User: The target is an IrrE N-terminal-like domain-containing protein, possibly just one domain of it: MDYVAAQERARTAELSLNLTEPVTLMSTHRHLEKLRGNAILIEPMAGPTDKVCGLWFGLDDVDLILHAPAASDVHRQQIILHEFAHMILRHEQEEISPEVARNFFPDLEPGRVVKALKRSDFMDEFEVAAELLADRLAARIRRSQELTAGQPGGFGAIFG

The starting design is a 64-residue minibinder: SKKERGILIVYALALVFSDKFTEEDIKEFNKKYAKVKKDAKKDDKSFEKSYKDIMSFLQKIINR

Backbone model:
């Protein structure tokens, strides 16, 4: 794997986002909705899973992120940021063939388009870049929280 | 709506992970999916039961 290329992709991607302070999970979420022109829905998966922490699907003109139940808010944030990183890095989704949908579920009528990352093309390099970008975004959010916590809680608090 | 979103999530998961389904799994999924759609038209309590059931079924397949 080419870690140097993955690091450069993550660094360049973060810089080109032009996120404005304060940076939070929510502000990043809203920023991506604006960039993509889609609603991004974030839902917990029912029940635990030990093989899949997060998933990103396209459903017509909506992005859907599913995440495993997390033990902490920090863990949940990291799962979501990893999926956001795939969007930011423009990892290509493929449409699930209408033939597969018809043959697999012949009695179902929803003509909804489903898109997902190609599992066979999800090489370590793409996942490493996504992980590195998620780590950068997490650090950015942490720094923003520290800067906000370090500000006087209104100038009245300083005088008291 | 929340029910419509749940049905779409089930549909998307089944399609994306369809390569993990056996023929028996497909038949069982279709039964459960029909029940979820029917229960969504009945009441919230019935829907919640059938939705939990199909999601548990899907998670077993996904985690193989």
């Amino acid at each position: 794997m080419d870690y140097v290329a993955a690091q450069e992709r993550a660094r360049t991607a973060e810089l080109s986002l032009n996120l404005t302070e304060p940076v939070t999970l929510m502000s990043t979420h809203r920023h991506l909705e604006k960039l993509r022109g889609n609603a991004i829905l974030i839902e917990p998966m029912a029940g635990p899973t030990d093989k899949v922490c997060g998933l990103w699907f396209g459903l017509d003109d909506v992005d859907l992120i599913l995440h495993a139940p997390a033990a902490s808010d920090v863990h949940r944030q990291q799962i979501i940021l990893h999926e956001f990183a795939h969007m930011i890095l423009r990892h290509e989704q493929e449409e699930i063939s209408p033939e597969v949908a018809r043959n697999f579920f012949p009695d179902l009528e929803p003509g909804r388009v489903v898109k997902a990352l190609k599992r066979s093309d999800f090489m370590d390099e793409f996942e490493v870049a996504a992980e590195l970008l998620a780590d950068r975004l997490a650090a950015r959010i942490r720094r923003s929280q520290e800067l906000t916590a370090g500000q006087p809680g209104g100038f009245g608090a300083i005088f008291g | 709506s929340k029910k419509e979103r749940g049905i779409l999530i089930v549909y998307a998961l089944a399609l994306v992970f369809s390569d993990k389904f056996t023929e028996e799994d497909i038949k069982e999924f279709n039964k459960k999916y029909a029940k979820v759609k029917k229960d969504a038209k009945k009441d919230d309590k019935s829907f919640e039961k059938s939705y939990k059931d199909i999601m548990s079924f899907l998670q077993k397949i996904i985690n193989r």

Where do they meet?

Reply: Binder helix 1 lies across target strands bearing Glu43, Leu55, Phe57, Leu64 and Leu66. Together with helix 2, it also meets the target's Phe104 and Phe105, while helix 3 reaches the target loop around Ala46. Every structure and outcome here reflects a computed picture of the interface, not a laboratory measurement.

User: Is the L8F, A12S mutant predicted to bind better than the starting design, worse, or the same?

Reply: Worse, so the starting design remains the current lead. In helix 1, position 8 still touches target Arg112 and position 12 target Phe57, but helix 3 loses contact with target Ala46 and a backbone hydrogen bond to target Lys51. Serine's hydroxyl may suit the aromatic surface poorly, though neither change is tested alone.

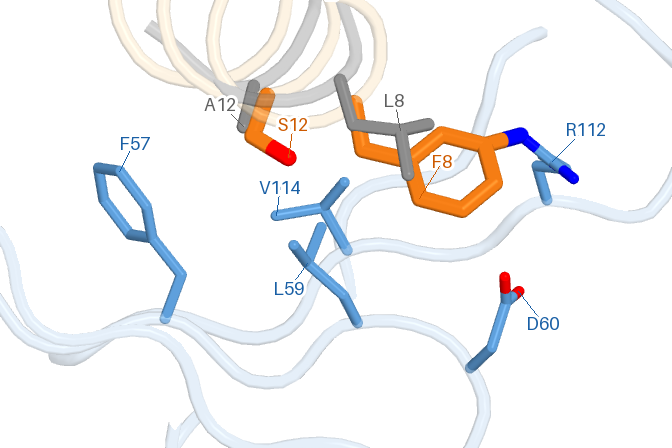
L8F and A12S near target Phe57 and Arg112, with old side chains gray, new ones orange and target residues blue. Dashes in these pictures mark polar contacts in a single prediction; some don't hold up in repeat predictions, and the text doesn't count them.

User: Does I26W reduce the binder's affinity?

Reply: Yes, predicted affinity falls sharply. Ile26 in helix 2 rests against target Phe104, and with tryptophan the binder cannot be placed reliably. The indole is probably too large for that space. Ile26 stays.

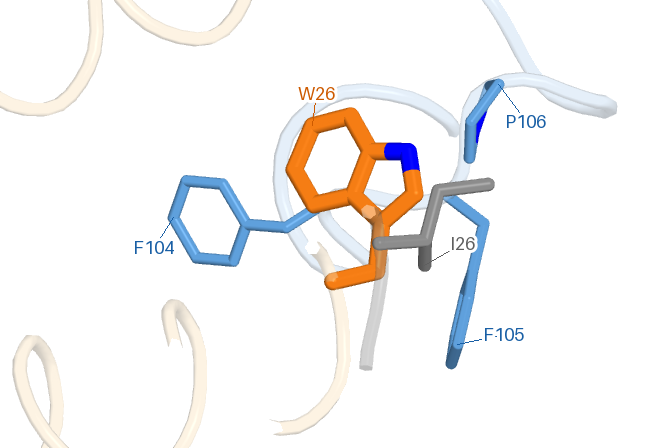
I26W beside target Phe104, Phe105 and Pro106.

User: Is L13R expected to increase affinity?

Reply: No; a large decrease is expected, so it is dropped. Leu13 in helix 1 touches target Phe57 and Leu66, whereas the mutant has no dependable binding arrangement. Burying a charge against those nonpolar side chains is likely costly.

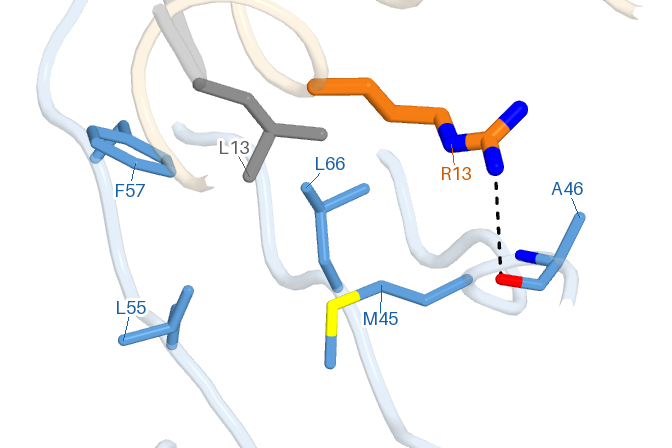
L13R with target Leu55, Phe57 and Leu66.

User: Does the A14Y, S18I mutant bind more tightly or more loosely than the current lead?

Reply: Far more loosely in the prediction, and neither change is kept. Ala14 and Ser18 in helix 1 meet target Phe105 and Phe104, respectively. Enlarging both leaves the binder's placement uncertain, which suggests little room beside those rings.

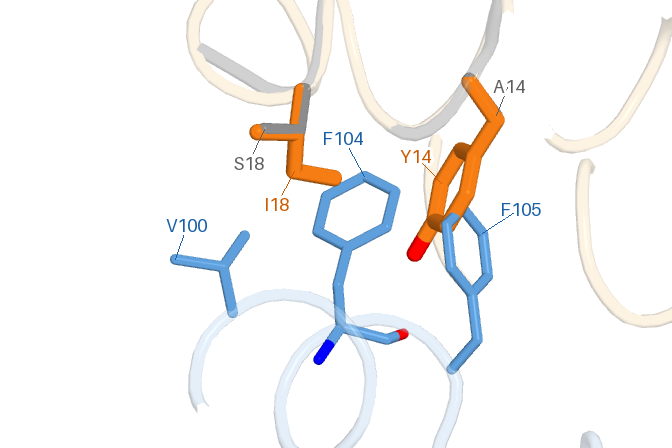
A14Y and S18I laid onto the earlier design's pose, near target Val100, Phe104 and Phe105.

User: How does A14P alter the way the binder recognises the target?

Reply: Predicted recognition improves, and this mutant becomes the current lead. Position 14 switches from target Phe105 to Phe104. Binder Tyr11 trades target Leu108 for Phe105, and binder Leu15 trades target Ala101 for Ile96 and Val100. Proline often disrupts helices, but here its compact ring may settle helix 1 against the hydrophobic patch.

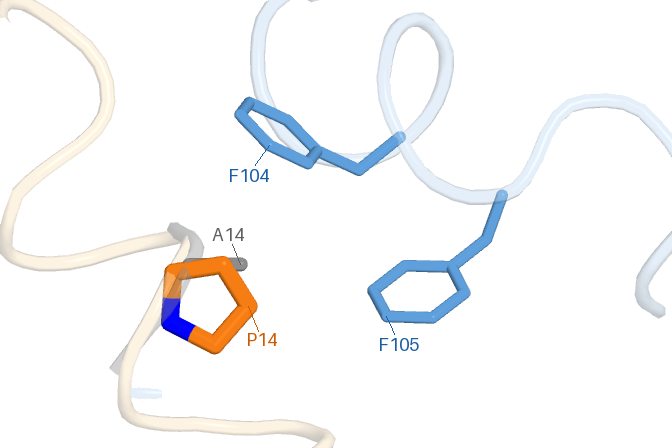
A14P beside target Phe104 and Phe105.

User: Do Y11I and L15I weaken the interaction?

Reply: Yes, they greatly weaken the modelled interaction and are discarded. In helix 1, Tyr11 hydrogen-bonds to the backbone of target Arg112, and Leu15 nestles among target Ile96, Val100, Phe104, Phe105 and Val114. No convincing complex emerges for the mutant. Losing the hydroxyl, or adding branches close to the backbone, could be responsible.

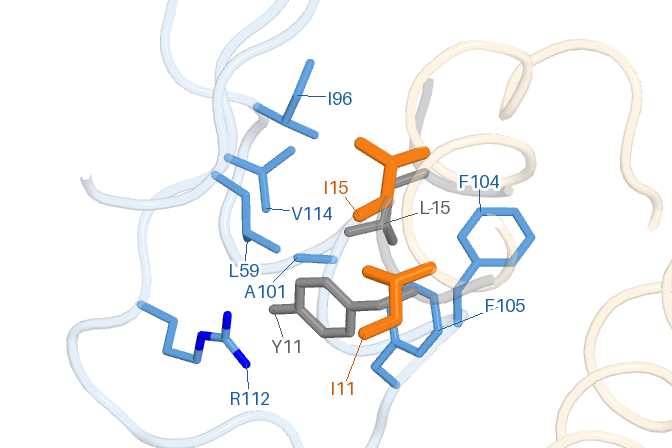
Y11I and L15I among target Ile96, Phe105, Arg112 and Val114.

User: Is N30W better, worse, or the same as the current lead for binding?

Reply: Much worse, as predicted, so it is set aside. Asn30 in helix 2 only grazes target Phe104 and Pro106, yet tryptophan leaves the binder without a clear position. A lightly used site may still lack room for a big ring.

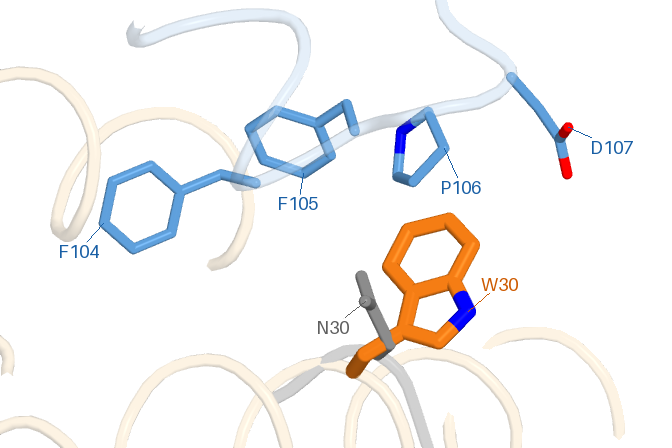
N30W near target Phe104, Pro106 and Asp107.

User: Do I9Y and I26N reduce affinity?

Reply: Yes, computed affinity drops steeply, and both isoleucines stay. Binder Ile9 lies against target Glu43, Leu64 and Leu66, and binder Ile26 against target Phe104. The mutant's contacts are too uncertain to read. Bulk at 9, polarity at 26, or both could explain the loss.

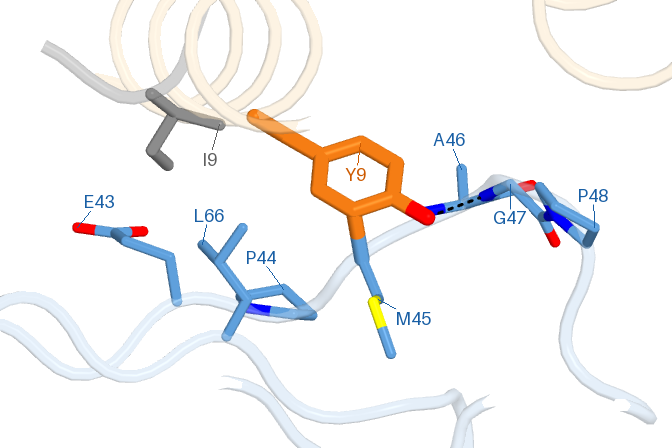
I9Y near target Glu43, Pro44 and Leu66.

User: Is D19T expected to increase affinity?

Reply: No; about the same affinity is expected, and the current lead stands. Asp19 in helix 1 forms a salt bridge with target Arg119, while threonine makes no consistent contact. That bridge seems to contribute little, as is common when water competes for charged groups.

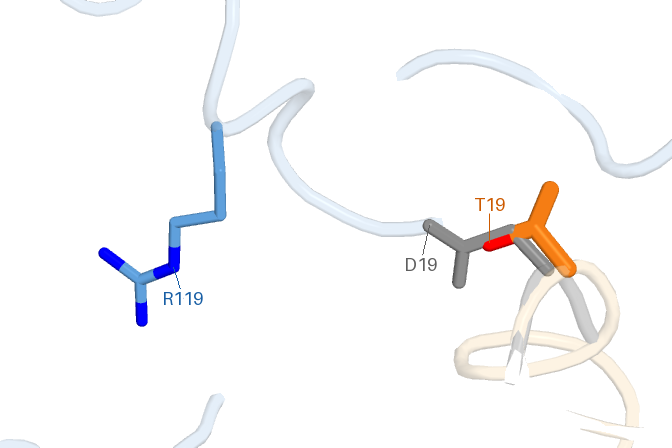
D19T with target Arg119.

User: Is binding tighter or looser with I9W and F29D?

Reply: It is predicted to be much looser, so neither carries forward. Binder Ile9 sits on the target's strands, and Phe29 in helix 2 meets target Phe104 and Phe105. The mutant finds no trustworthy fit. Tryptophan may crowd the strands, and aspartate would put a charge against aromatic rings, but their effects cannot be separated.

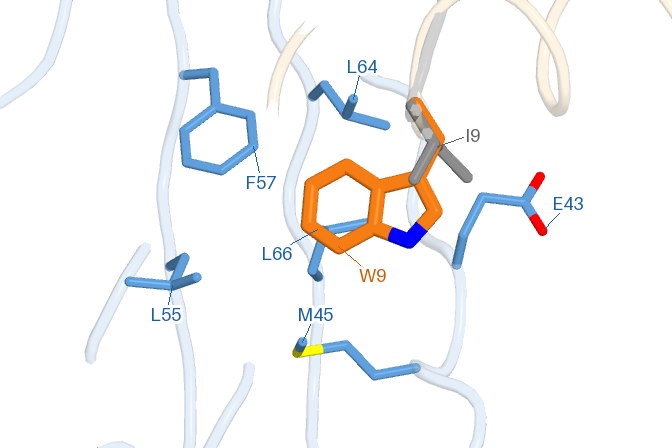
I9W superimposed on the earlier design's pose, near target Glu43, Leu64 and Leu66.

User: How do A12V and N30Q affect recognition?

Reply: Modelled recognition improves, and both join A14P in the current lead. Binder Val12 keeps alanine's contacts with target Phe57 and Val114, perhaps filling the space more fully. Where asparagine only brushed the surface, binder Gln30 hydrogen-bonds to the backbone of target Asn103 and leans on Pro106. Either change, or both, could supply the gain.

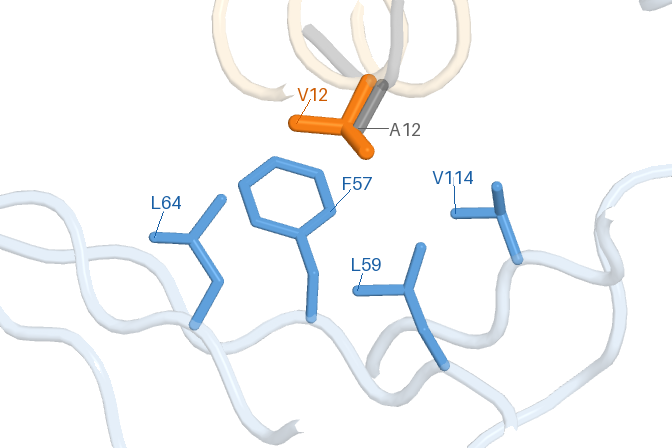
A12V among target Phe57, Leu64 and Val114.

User: Do L15V and F29M weaken the interaction?

Reply: Yes, the predicted interaction weakens, and both are dropped. Binder Val15 retains target Ile96 and Val114 and gains Ala101, but loses Val100, Phe104 and Phe105. Binder Met29 keeps phenylalanine's partners. Valine's shorter reach is a plausible cause, although the missing ring at 29 may also matter.

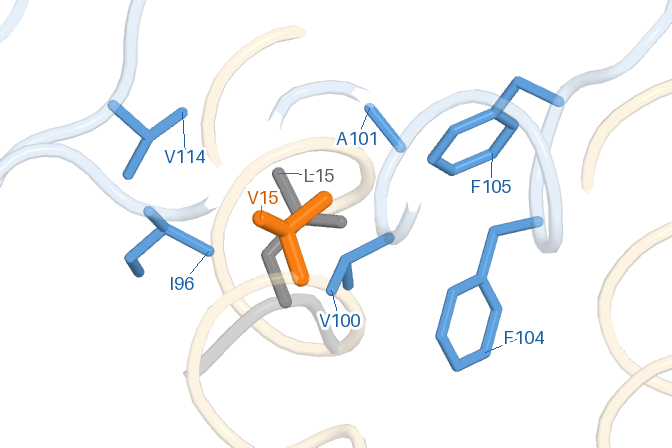
L15V among target Ile96, Val100, Phe104 and Phe105.

User: Does P14Y bind better than the current lead, worse, or the same?

Reply: Far worse, according to the prediction, so proline stays. Binder Pro14 sits against target Phe104, while tyrosine gives no well-defined complex. This change comes alone, which strengthens the inference that position 14 needs a compact side chain.

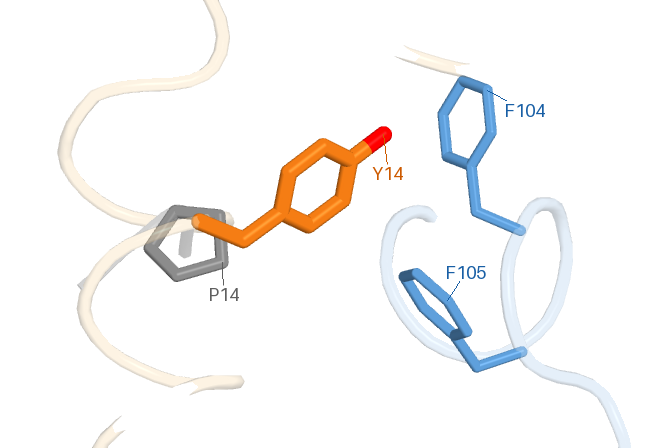
P14Y beside target Phe104 and Phe105.

User: Do L15Y and Q30M lower affinity?

Reply: Yes, modelled affinity is far lower, and neither is kept. The mutant's placement is unresolved, so any explanation is tentative. Tyrosine may overfill binder Leu15's pocket around target Ile96 and Phe105, and methionine cannot donate binder Gln30's hydrogen bond to the target backbone.

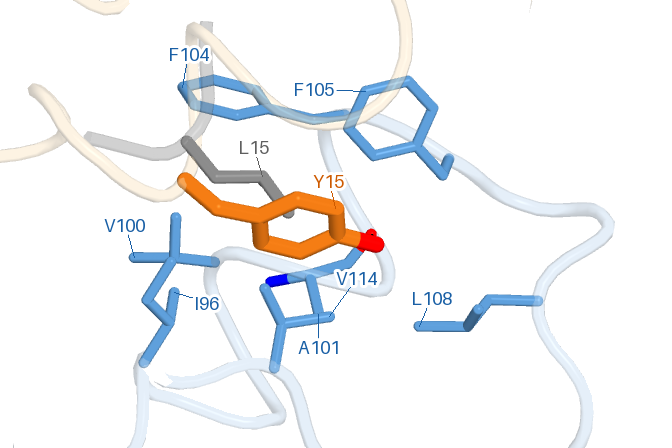
L15Y among target Ile96, Phe105 and Val114.

User: Should L13A with F17R be expected to raise affinity?

Reply: No; a steep decrease is expected, and the current lead holds. In helix 1, Leu13 now only skims the target, while Phe17 contacts target Val52, Leu55 and Arg119. The mutant has no reliable docking position. Both changes remove hydrophobic surface, and the new arginine might repel target Arg119.

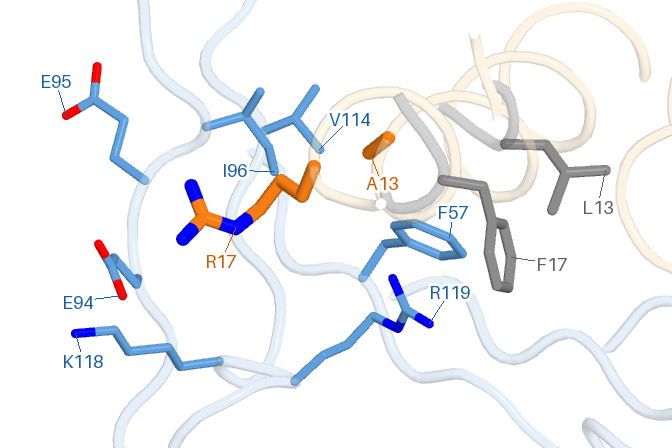
L13A and F17R laid onto the earlier design's pose, with target Phe57, Ile96 and Arg119.

User: Does the S18A, I26V mutant bind more tightly or more loosely?

Reply: More tightly in the prediction, so both changes enter the current lead. Binder position 18 still touches target Phe104, and position 26 still touches target Asn103 and Phe104, so the contacts do not explain the gain. Alanine's preference for helices, or an easier fit of smaller side chains around the ring, might contribute.

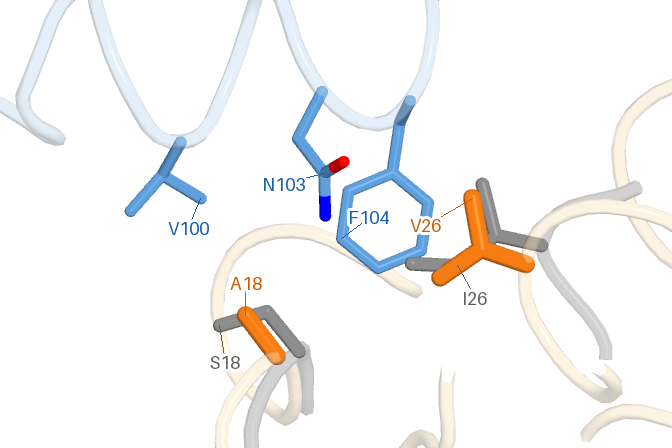
S18A and I26V near target Val100, Asn103 and Phe104.

User: What do L13Y and F21V do to recognition?

Reply: Predicted recognition worsens greatly, and both are rejected. Binder Tyr13 meets target Met45, where leucine lightly touched the strands. Val21, in a binder loop, retains contact with target Phe104, but binder Leu15 loses it. Either change may disturb the seating of helix 1, though such modest shifts hardly explain so large a loss.

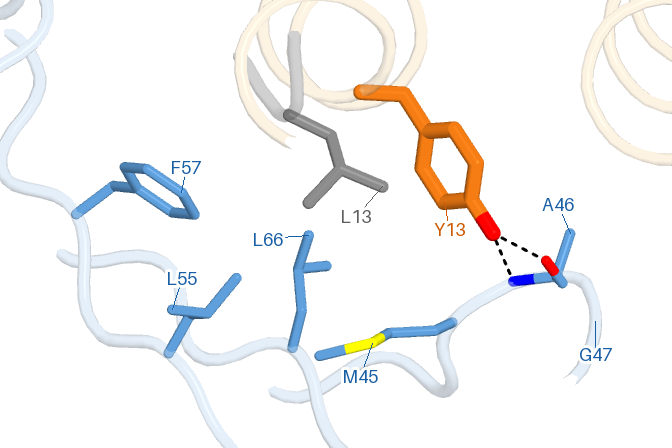
L13Y near target Met45, Leu55, Phe57 and Leu66.

User: Do F29V and M55V weaken the interaction?

Reply: Yes, the computed interaction is weaker, and neither is adopted. Binder Val29 still meets target Phe104 and Phe105, but position 55 in helix 3 gives up target Ala46 for a glancing touch on Met45. Binder Tyr11 also loses its hydrogen bond to target Arg112. The shorter side chains may support the wider interface less well.

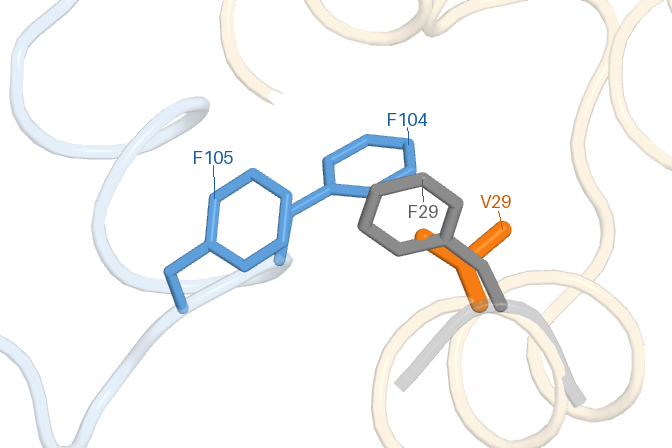
F29V beside target Phe104 and Phe105.

User: Which design comes out best overall?

Reply: The one carrying A12V, A14P, S18A, I26V and N30Q, which is predicted to bind far better than the start: SKKERGILIVYVLPLVFADKFTEEDVKEFQKKYAKVKKDAKKDDKSFEKSYKDIMSFLQKIINR

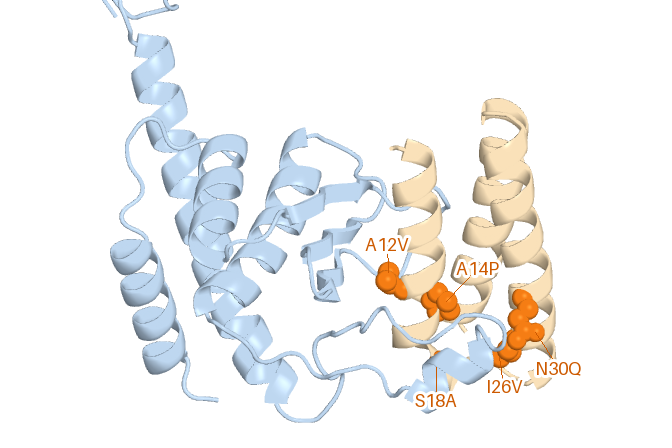
The whole final complex, with the target pale blue, the binder pale orange and side chains that differ from the start as orange spheres.

User: What does this target want from a binder?

Reply: The predictions favor a closely fitted hydrophobic face around target Phe104 and Phe105. On the binder, that means compact residues at 14, 18 and 26, such as proline, alanine and valine, with leucine at 15 and phenylalanines at 21 and 29. Against the target's strands, they favor aliphatic binder residues at 9, 12 and 13, alongside Phe17. Binder Tyr11 and Gln30 add hydrogen bonds to the target backbone, whereas the salt bridge from binder Asp19 appears dispensable.

The clearest things to avoid are tyrosine at 14, tryptophan at 26 or 30, and arginine at 13, each very damaging to predicted binding by itself. Paired changes argue less directly against large rings at 9, charges at 17 or 29, and replacing the binder's Leu15.